Designing an antibody Fv against a response regulatory domain-containing protein

Target sequence: MVGSRPMEILLVDDSRGDARLVKEALREEAPLDTLHHVIDGVEAMAFLHRNGAYADKPRPDIVLLDLNMPKMDGREVLRAIKSDPSLKTIPVVTLTTSTQREDVDYCYSTGVNAFISKPVNLDDFIHTVRQFKQFWLSVATLPHPHAA

Starting Fv, with each chain numbered sequentially: VH: EVQLQESGPSLVKPSQTLSLTCSVTGDSIEIWYWSWIRKFPGNKLEYMGYIGEFGRTDYHPSLKSRISITRDTSKNQYYLQLNSVTTEDTATYYCASDDINVWGAGTTVTVSS VL: DIVLTQSPATLSVTPGDSVSLSCRASQSVDLHLHWYQQKSHESPRLLIKYISYRVSGIPSRFSGSGSGTDFTLSINSVETEDFGMYFCQQSLGDIFTFGGGTKLEIK

Backbone model:
Amino acid sequence: MVGSRPMEILLVDDSRGDARLVKEALREEAPLDTLHHVIDGVEAMAFLHRNGAYADKPRPDIVLLDLNMPKMDGREVLRAIKSDPSLKTIPVVTLTTSTQREDVDYCYSTGVNAFISKPVNLDDFIHTVRQFKQFWLSVATLPHPHAA
Amino acid sequence: EVQLQESGPSLVKPSQTLSLTCSVTGDSIEIWYWSWIRKFPGNKLEYMGYIGEFGRTDYHPSLKSRISITRDTSKNQYYLQLNSVTTEDTATYYCASDDINVWGAGTTVTVSS
Amino acid sequence: DIVLTQSPATLSVTPGDSVSLSCRASQSVDLHLHWYQQKSHESPRLLIKYISYRVSGIPSRFSGSGSGTDFTLSINSVETEDFGMYFCQQSLGDIFTFGGGTKLEIK
């Protein structure tokens, strides 16, 4: 009902395949939302700080974050976001292959807004992404883009 | 709706550079991934590479030394440049969107002296 | 490099026959296996995505199955418009790869 406004989503995931699957799941329900994909934490921080090639890109409304990535992994990205006064109000939700309890505990202690593990089968994966979209992008009220 | 159209020469001589243009309508090439794919006379398909959001590229390992994919966002076009072609590069060349969900019609390029 | 091996290379059938096309990956591709059809003088057309998810508008006689490294495209009761090339494609890697194709032809 409420809030079908176009949203800017930053997906941080080193798998182009999983990113494509996320895009497919979102496209069927909200074709106006923009999904931006970066492949590691270094690119994620450059995007969030609007450095270099990302200088003209929008501030994301929400970050969808994988933990296991090369260079700067998702745990480091989460910490960097939540320790930065200009970024910490951006919701961060994991979508990760990890099911480890210590990762769940770490992320919540660091300030993650939700922890979602990637389902192993297609139907559950699609359903999970659609539930993420429904709650975070249609039901929840997100911070104003300039709140940084 | 998204539409892609390839343009460029149909005949290129060995050792020259093959240059093709993909013109895109209905979507912005500044977002997500845009690809070049070719089909050889024996009906084999090869994913040549992509240009992604913010201009990031990657290429098939066998082509890395001689391929370049670039773009002009003001024209909503992206380009293939394949250097030092041989007769083995004779193929139908396609551009494709959304990680190959929508394809251009293809353009056949013959490499021959 | 993820290699996809399709078999058979050619499958000659009579309309009404049911067929299965095989695709074998050199390593697990998880969910990231897709099937394309290419008819003469046309661009490839996506039939099945993510192993078994039929694209909207594709007839129900097409179905996909498999897991791990072994995947199958099934066509129940082949129709005359189904003749052509069929390719599997993986999208797990940063650079996608295609199988060598199976030609479905009239007997």

All structures and binding effects described here are predicted by computation, and none has been measured in a laboratory.

1. How does heavy-chain R56S change affinity for the target? It is predicted to lower it. In the starting design, Arg56 of CDR-H2 rests against target Ile39, whereas the much shorter serine makes no lasting contact. Losing that packing may contribute to the decline. The starting design remains the current lead.

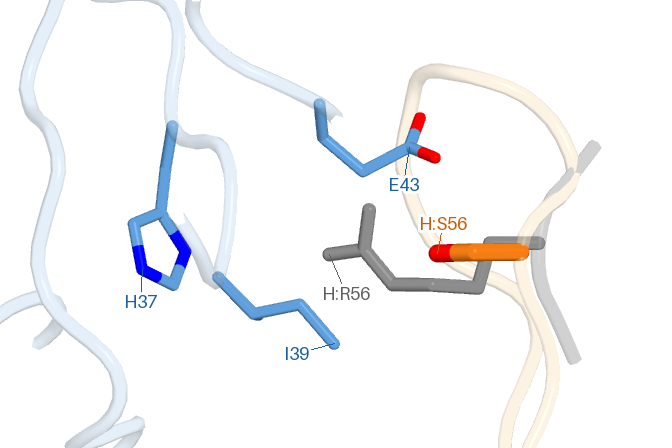
Heavy-chain R56S near target His37, Ile39 and Glu43, with the old side chain gray, the new one orange and target residues blue. The close-ups each come from a single predicted structure, whose polar contacts are dashed; the text follows the consensus of the predictions, so the two can differ.

2. Would dropping heavy-chain R56E + light-chain Y53H from the panel mean missing a better binder? Yes, predicted binding improves, and this candidate becomes the current lead. Heavy-chain Glu56 also gives up target Ile39, so that contact is evidently dispensable here. In CDR-L2, His53 only grazes target Leu122, against which tyrosine packed. Meanwhile, heavy-chain Glu53 gains a salt bridge to target Lys57. That bridge may help, but neither mutation can be credited separately.

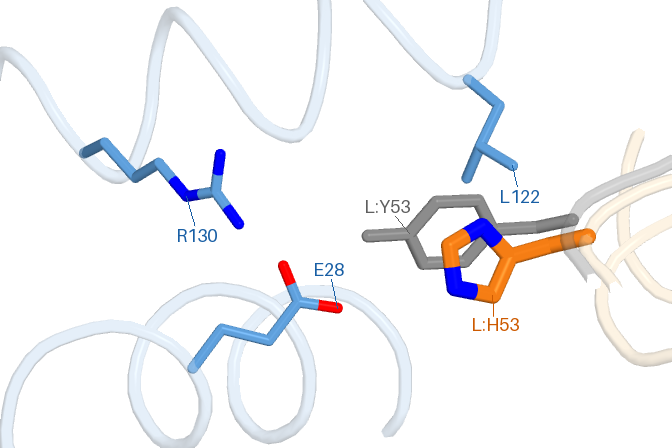
Light-chain Y53H with target Glu28, Leu122 and Arg130.

3. Can you explain what heavy-chain I31S does to binding? It enhances predicted binding and is carried into the current lead. Neither isoleucine nor serine holds a steady target contact at this CDR-H1 position, so the contacts do not explain the gain. A small polar residue may simply fit more easily beside heavy-chain Trp32, which lies against the target.

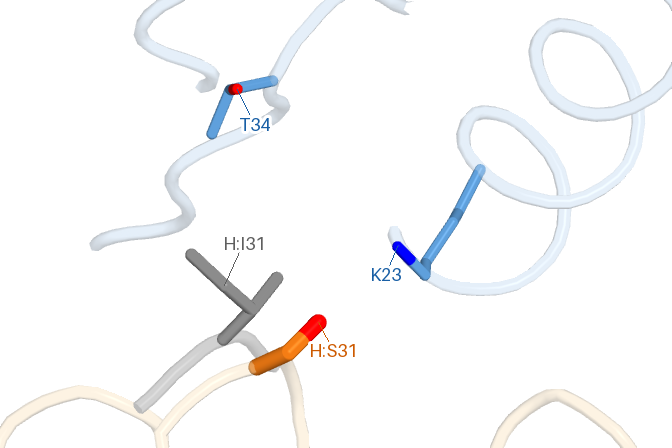
Heavy-chain I31S with target Lys23 and Thr34.

4. What happens to affinity with heavy-chain D98N? Predicted affinity falls sharply, and the mutation is set aside. In the current lead, Asp98 of CDR-H3 forms a salt bridge with target Arg16 and a backbone hydrogen bond to target Arg20. Asparagine, similar in size but neutral, keeps neither. Heavy-chain Trp32 also leaves target Ala19, Leu35 and His37 for Arg27. Other new contacts appear, but the charged aspartate seems to hold the wider interface in place.

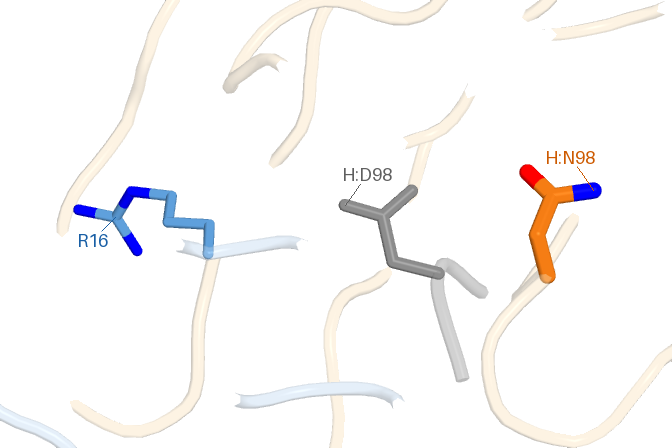
Heavy-chain D98N with target Arg16.

5. Would we miss a better binder by skipping heavy-chain E53Q? Yes, it is expected to bind better and joins the current lead. Glu53 of CDR-H2 packs and hydrogen-bonds with target His36 and pairs with target Lys57. Gln53 instead hydrogen-bonds to the backbone of target Leu35 and His37, while heavy-chain Glu30 takes over the Lys57 salt bridge. An amide can both donate and accept hydrogen bonds, which probably suits this target strand.

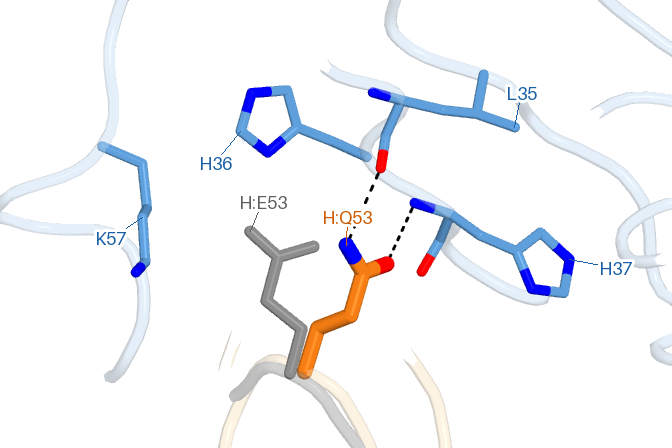
Heavy-chain E53Q with target Leu35, His36, His37 and Lys57.

6. What does heavy-chain D98E + light-chain L92F do to binding? It severely impairs modelled binding, so the current lead stands. Heavy-chain Glu98 keeps the backbone hydrogen bond to target Arg20 but loses the Arg16 salt bridge. In CDR-L3, Phe92 loses leucine's faint contact with target Ser15 and Gly17. Heavy-chain Trp32 again leaves target Ala19, Leu35 and His37. The resemblance to D98N suggests that length matters as well as charge, though L92F may share the blame.

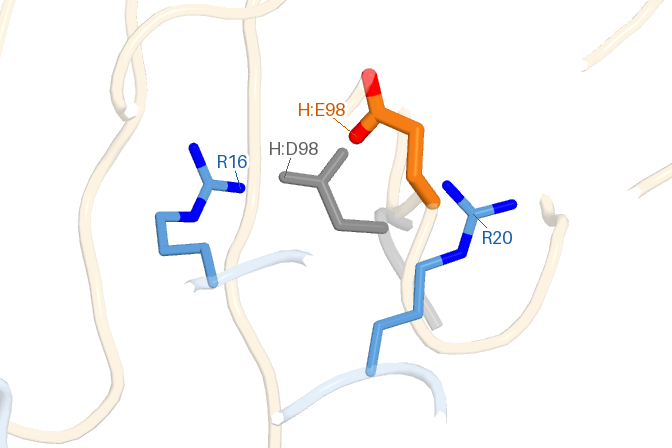
Heavy-chain D98E with target Arg16 and Arg20.

7. How does light-chain D30E + V55A change affinity? It probably leaves it unchanged, and neither mutation is kept. Asp30 of CDR-L1 has no stable target contact, and the longer glutamate brings its negative charge close to target Asp18, apparently at little net cost. Position 55 in CDR-L2 makes no lasting contact as either valine or alanine.

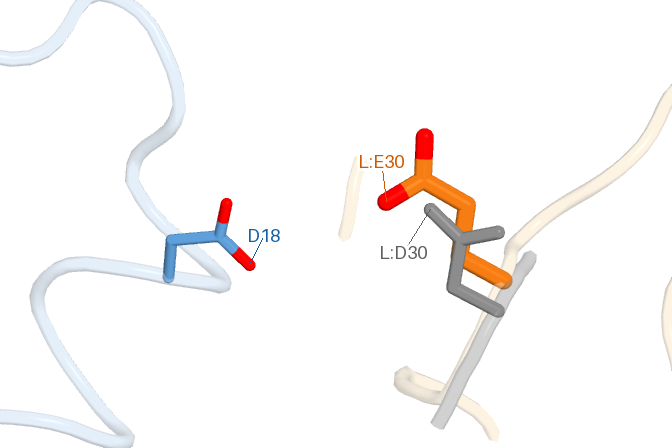
Light-chain D30E with target Asp18.

8. Would leaving out heavy-chain F54L cost us a better binder? No, predicted binding declines steeply, and the current lead stays. Phe54 of CDR-H2 nestles against target Phe47, Tyr54 and Lys57, while leucine reaches only Tyr54. The salt bridge from heavy-chain Glu30 to target Lys57 disappears, as does the current lead's hydrogen bond from light-chain His53 to target Asp123. This patch seems to need a broad aromatic ring, beyond mere hydrophobicity.

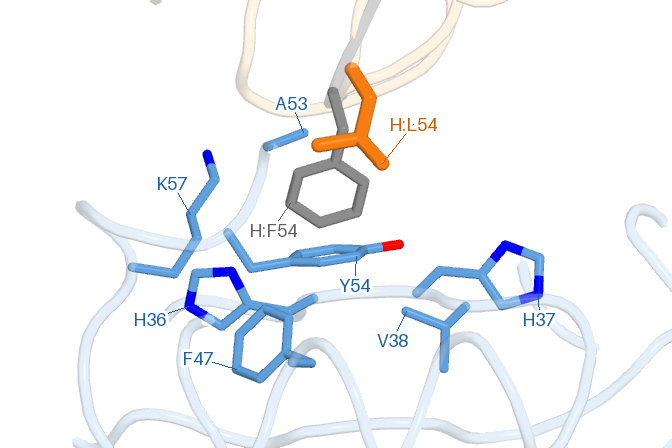
Heavy-chain F54L with target His36, His37, Val38, Phe47, Ala53, Tyr54 and Lys57.

9. Can you explain how light-chain L31F affects binding? Computed binding stays about the same, so the mutation is not adopted. Leu31 of CDR-L1 touches target Leu122, and the larger phenylalanine adds target Leu21. However, neighboring light-chain His32 loses its hydrogen bond to target Asp18. The extra packing and the lost bond may cancel.

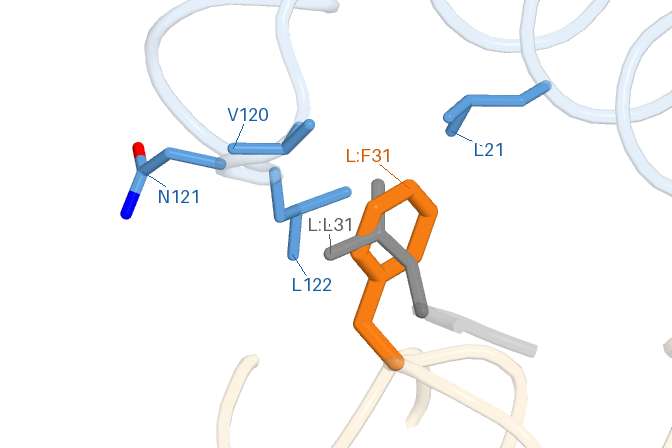
Light-chain L31F with target Leu21, Val120, Asn121 and Leu122.

10. How does affinity respond to light-chain G93E? The prediction shows no real change, and the current lead keeps glycine. Neither residue engages the target from this CDR-L3 position. Elsewhere, heavy-chain Asp98 loses its backbone hydrogen bond to target Arg20, light-chain His32 its bond to target Asp18, and light-chain Tyr50 its packing on target Glu24. The contacts do not reveal why these losses are tolerated.

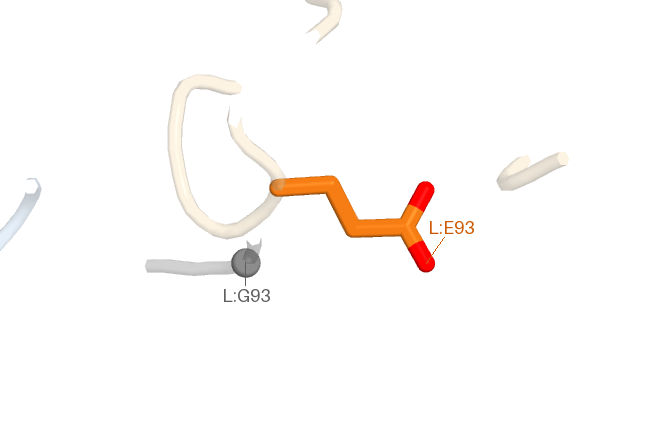
Light-chain G93E, with no target residue close enough to be drawn.

11. Would dropping heavy-chain Y33Q + light-chain H34W mean missing a better binder? No, predicted binding is far weaker, and both are discarded. Tyr33 of CDR-H1 packs against target Arg16 and hydrogen-bonds to target His37, whereas glutamine offers only a hydrogen bond to Arg16. In CDR-L1, bulky Trp34 replaces histidine's hydrogen bond to target Arg20 with packing. Heavy-chain Trp32 also loses target Ala19, Leu35 and His37. Either mutation could be responsible, since each disturbs a partner of a target arginine.

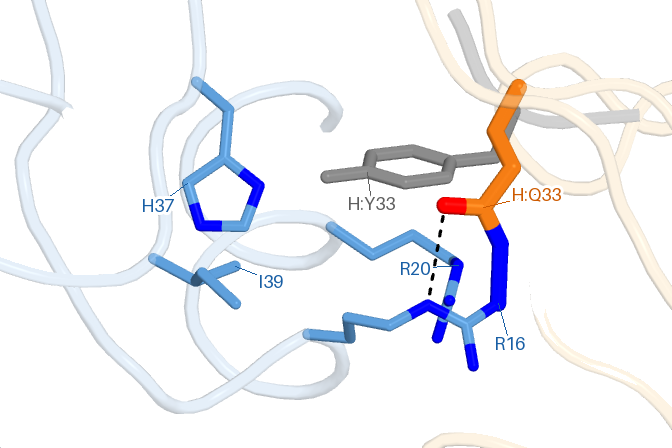
Heavy-chain Y33Q with target Arg16, Arg20, His37 and Ile39.

12. What does light-chain Y50N do to binding? It leaves predicted binding essentially unchanged and is not carried forward. Tyr50 of CDR-L2 covers target Leu21, Glu24 and Leu122, while the smaller asparagine retains only Leu122. The ring's additional contacts therefore seem to contribute little.

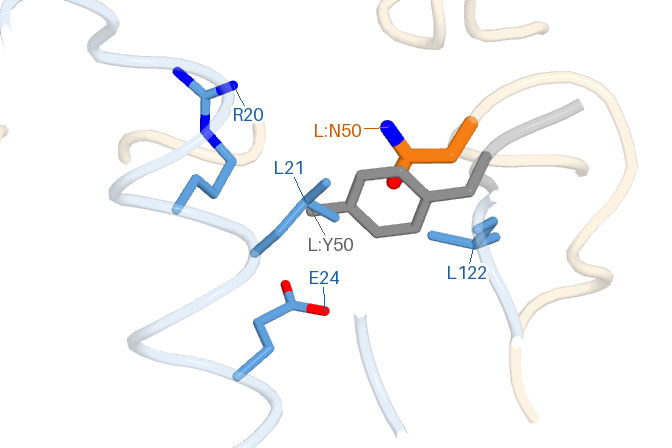
Light-chain Y50N with target Arg20, Leu21, Glu24 and Leu122.

13. How does light-chain Y50W change affinity? It probably makes no difference, and tyrosine stays. Tryptophan lies against the same three target residues, Leu21, Glu24 and Leu122. Together with Y50N, this suggests a position that accepts a range of sizes without rewarding extra bulk.

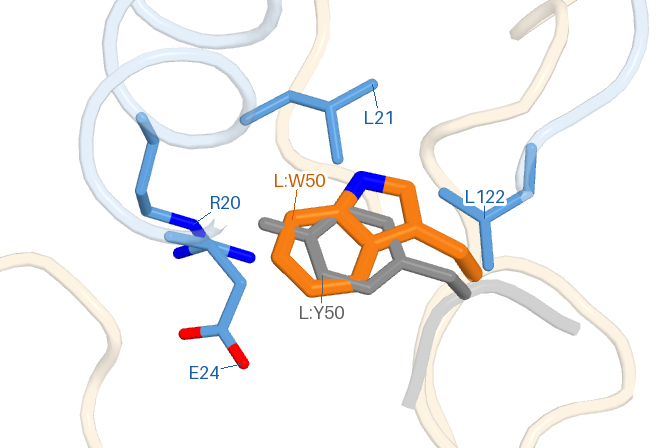
Light-chain Y50W with target Arg20, Leu21, Glu24 and Leu122.

14. Would omitting heavy-chain Y50F mean overlooking a better binder? No, it is expected to bind about as well as the current lead, which is retained. In CDR-H2, both tyrosine and phenylalanine pack against target Arg16. An aromatic face suits arginine's flat, charged end, and the tyrosine hydroxyl appears unnecessary.

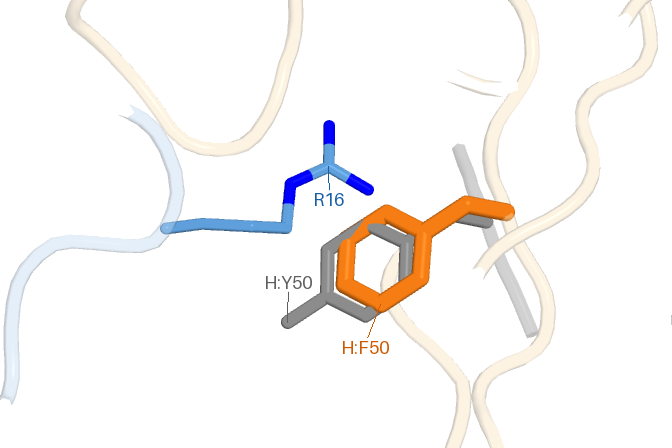
Heavy-chain Y50F with target Arg16.

15. Can you explain the effect of heavy-chain S31D + Q53L? The pair greatly weakens modelled binding and is rejected. Ser31 only brushes target Lys23, whereas Asp31 pairs with target Lys57, which heavy-chain Glu30 releases. Leu53 cannot make glutamine's hydrogen bonds to the backbone of target Leu35 and His37. Heavy-chain Asp98 also loses its bond to target Arg20, and heavy-chain Asp99 its salt bridge to target Lys23. New contacts elsewhere apparently fail to compensate, and the two mutations' effects cannot be separated.

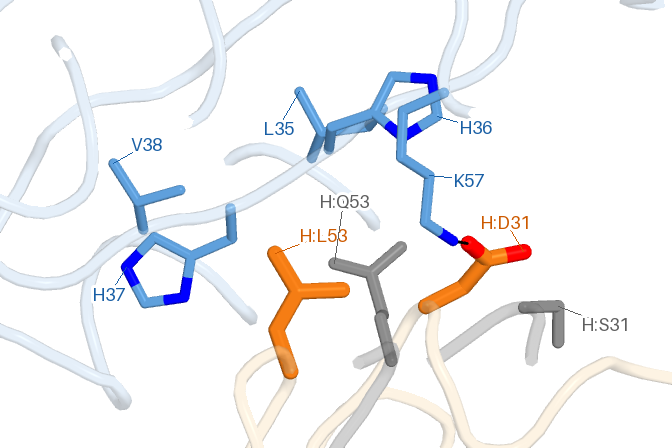
Heavy-chain S31D + Q53L with target Leu35, His36, His37, Val38 and Lys57.

16. What happens to affinity with light-chain S91D? Predicted affinity holds level, and the current lead is unchanged. Ser91 of CDR-L3 hydrogen-bonds to target Arg20. Aspartate forms a salt bridge with that arginine, packs against it and adds a backbone hydrogen bond to target Gly17. Heavy-chain Asn101 also bonds to Arg20, while light-chain Tyr50 loses target Glu24. The cost of stripping water from a charged group may offset the gains.

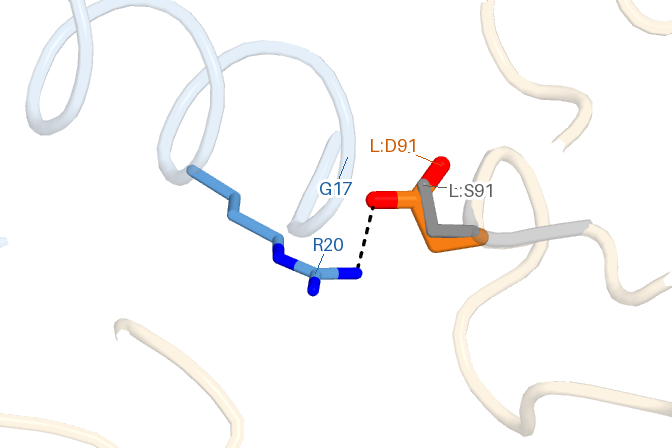
Light-chain S91D with target Gly17 and Arg20.

17. Would dropping heavy-chain S31F mean missing a better binder? No, predicted binding is much worse, so serine stays. Phenylalanine exchanges serine's light touch on target Lys23 for packing against target Thr34. Heavy-chain Glu30 loses its salt bridge to target Lys57, and heavy-chain Gln53 gains packing on target His36 but loses its bond to the Leu35 backbone. Bulk here seems to displace useful neighbors, consistent with serine outperforming isoleucine.

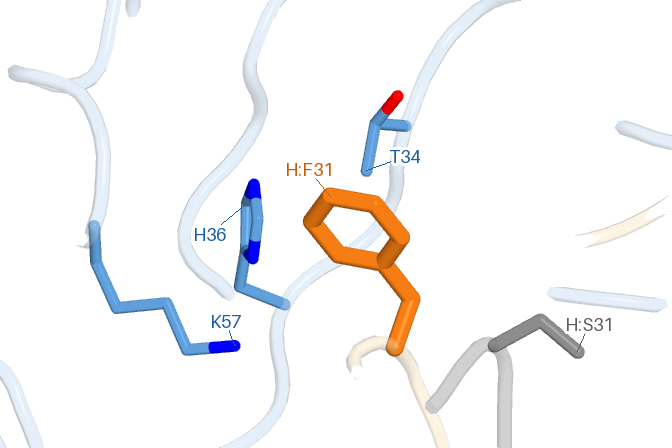
Heavy-chain S31F with target Thr34, His36 and Lys57.

The best design overall is candidate 5, which carries heavy-chain I31S + E53Q + R56E and light-chain Y53H. It is predicted to bind far better than the starting design, with a confidently modelled interface.

Its sequence is: VH: EVQLQESGPSLVKPSQTLSLTCSVTGDSIESWYWSWIRKFPGNKLEYMGYIGQFGETDYHPSLKSRISITRDTSKNQYYLQLNSVTTEDTATYYCASDDINVWGAGTTVTVSS VL: DIVLTQSPATLSVTPGDSVSLSCRASQSVDLHLHWYQQKSHESPRLLIKYISHRVSGIPSRFSGSGSGTDFTLSINSVETEDFGMYFCQQSLGDIFTFGGGTKLEIK

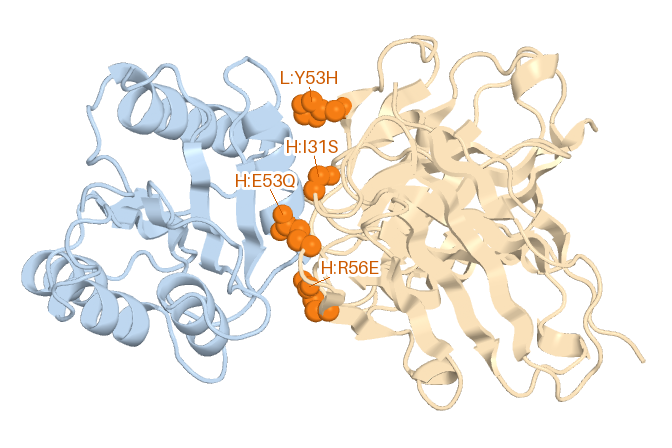
The final complex, with the target pale blue, the binder pale orange and side chains that differ from the start shown as orange spheres.

What does this target want from a binder? The predictions favor a short acidic side chain at heavy-chain 98 to meet target Arg16, and an aromatic ring at heavy-chain 54 against target Phe47, Tyr54 and Lys57. They also favor glutamine at heavy-chain 53, bonding to the target strand's backbone, and a small residue such as serine at heavy-chain 31.

Two further contacts look worth preserving, although neither binder residue is mutated directly. One is heavy-chain Trp32 against target Ala19, Leu35 and His37, and the other is the salt bridge from heavy-chain Glu30 to target Lys57. Every candidate with a large predicted decline loses one or the other. Heavy-chain Tyr33 and light-chain His34 are best kept too, as are heavy-chain Glu56 and light-chain His53, though each pair is tested only together.

The predictions leave more freedom at light-chain 31, 50, 91 and 93, where the mutations tried bring neither gain nor loss, and either tyrosine or phenylalanine serves at heavy-chain 50. They argue against neutralizing heavy-chain Asp98 and probably against lengthening it, against trading heavy-chain Phe54 for leucine, and against adding bulk at heavy-chain 31.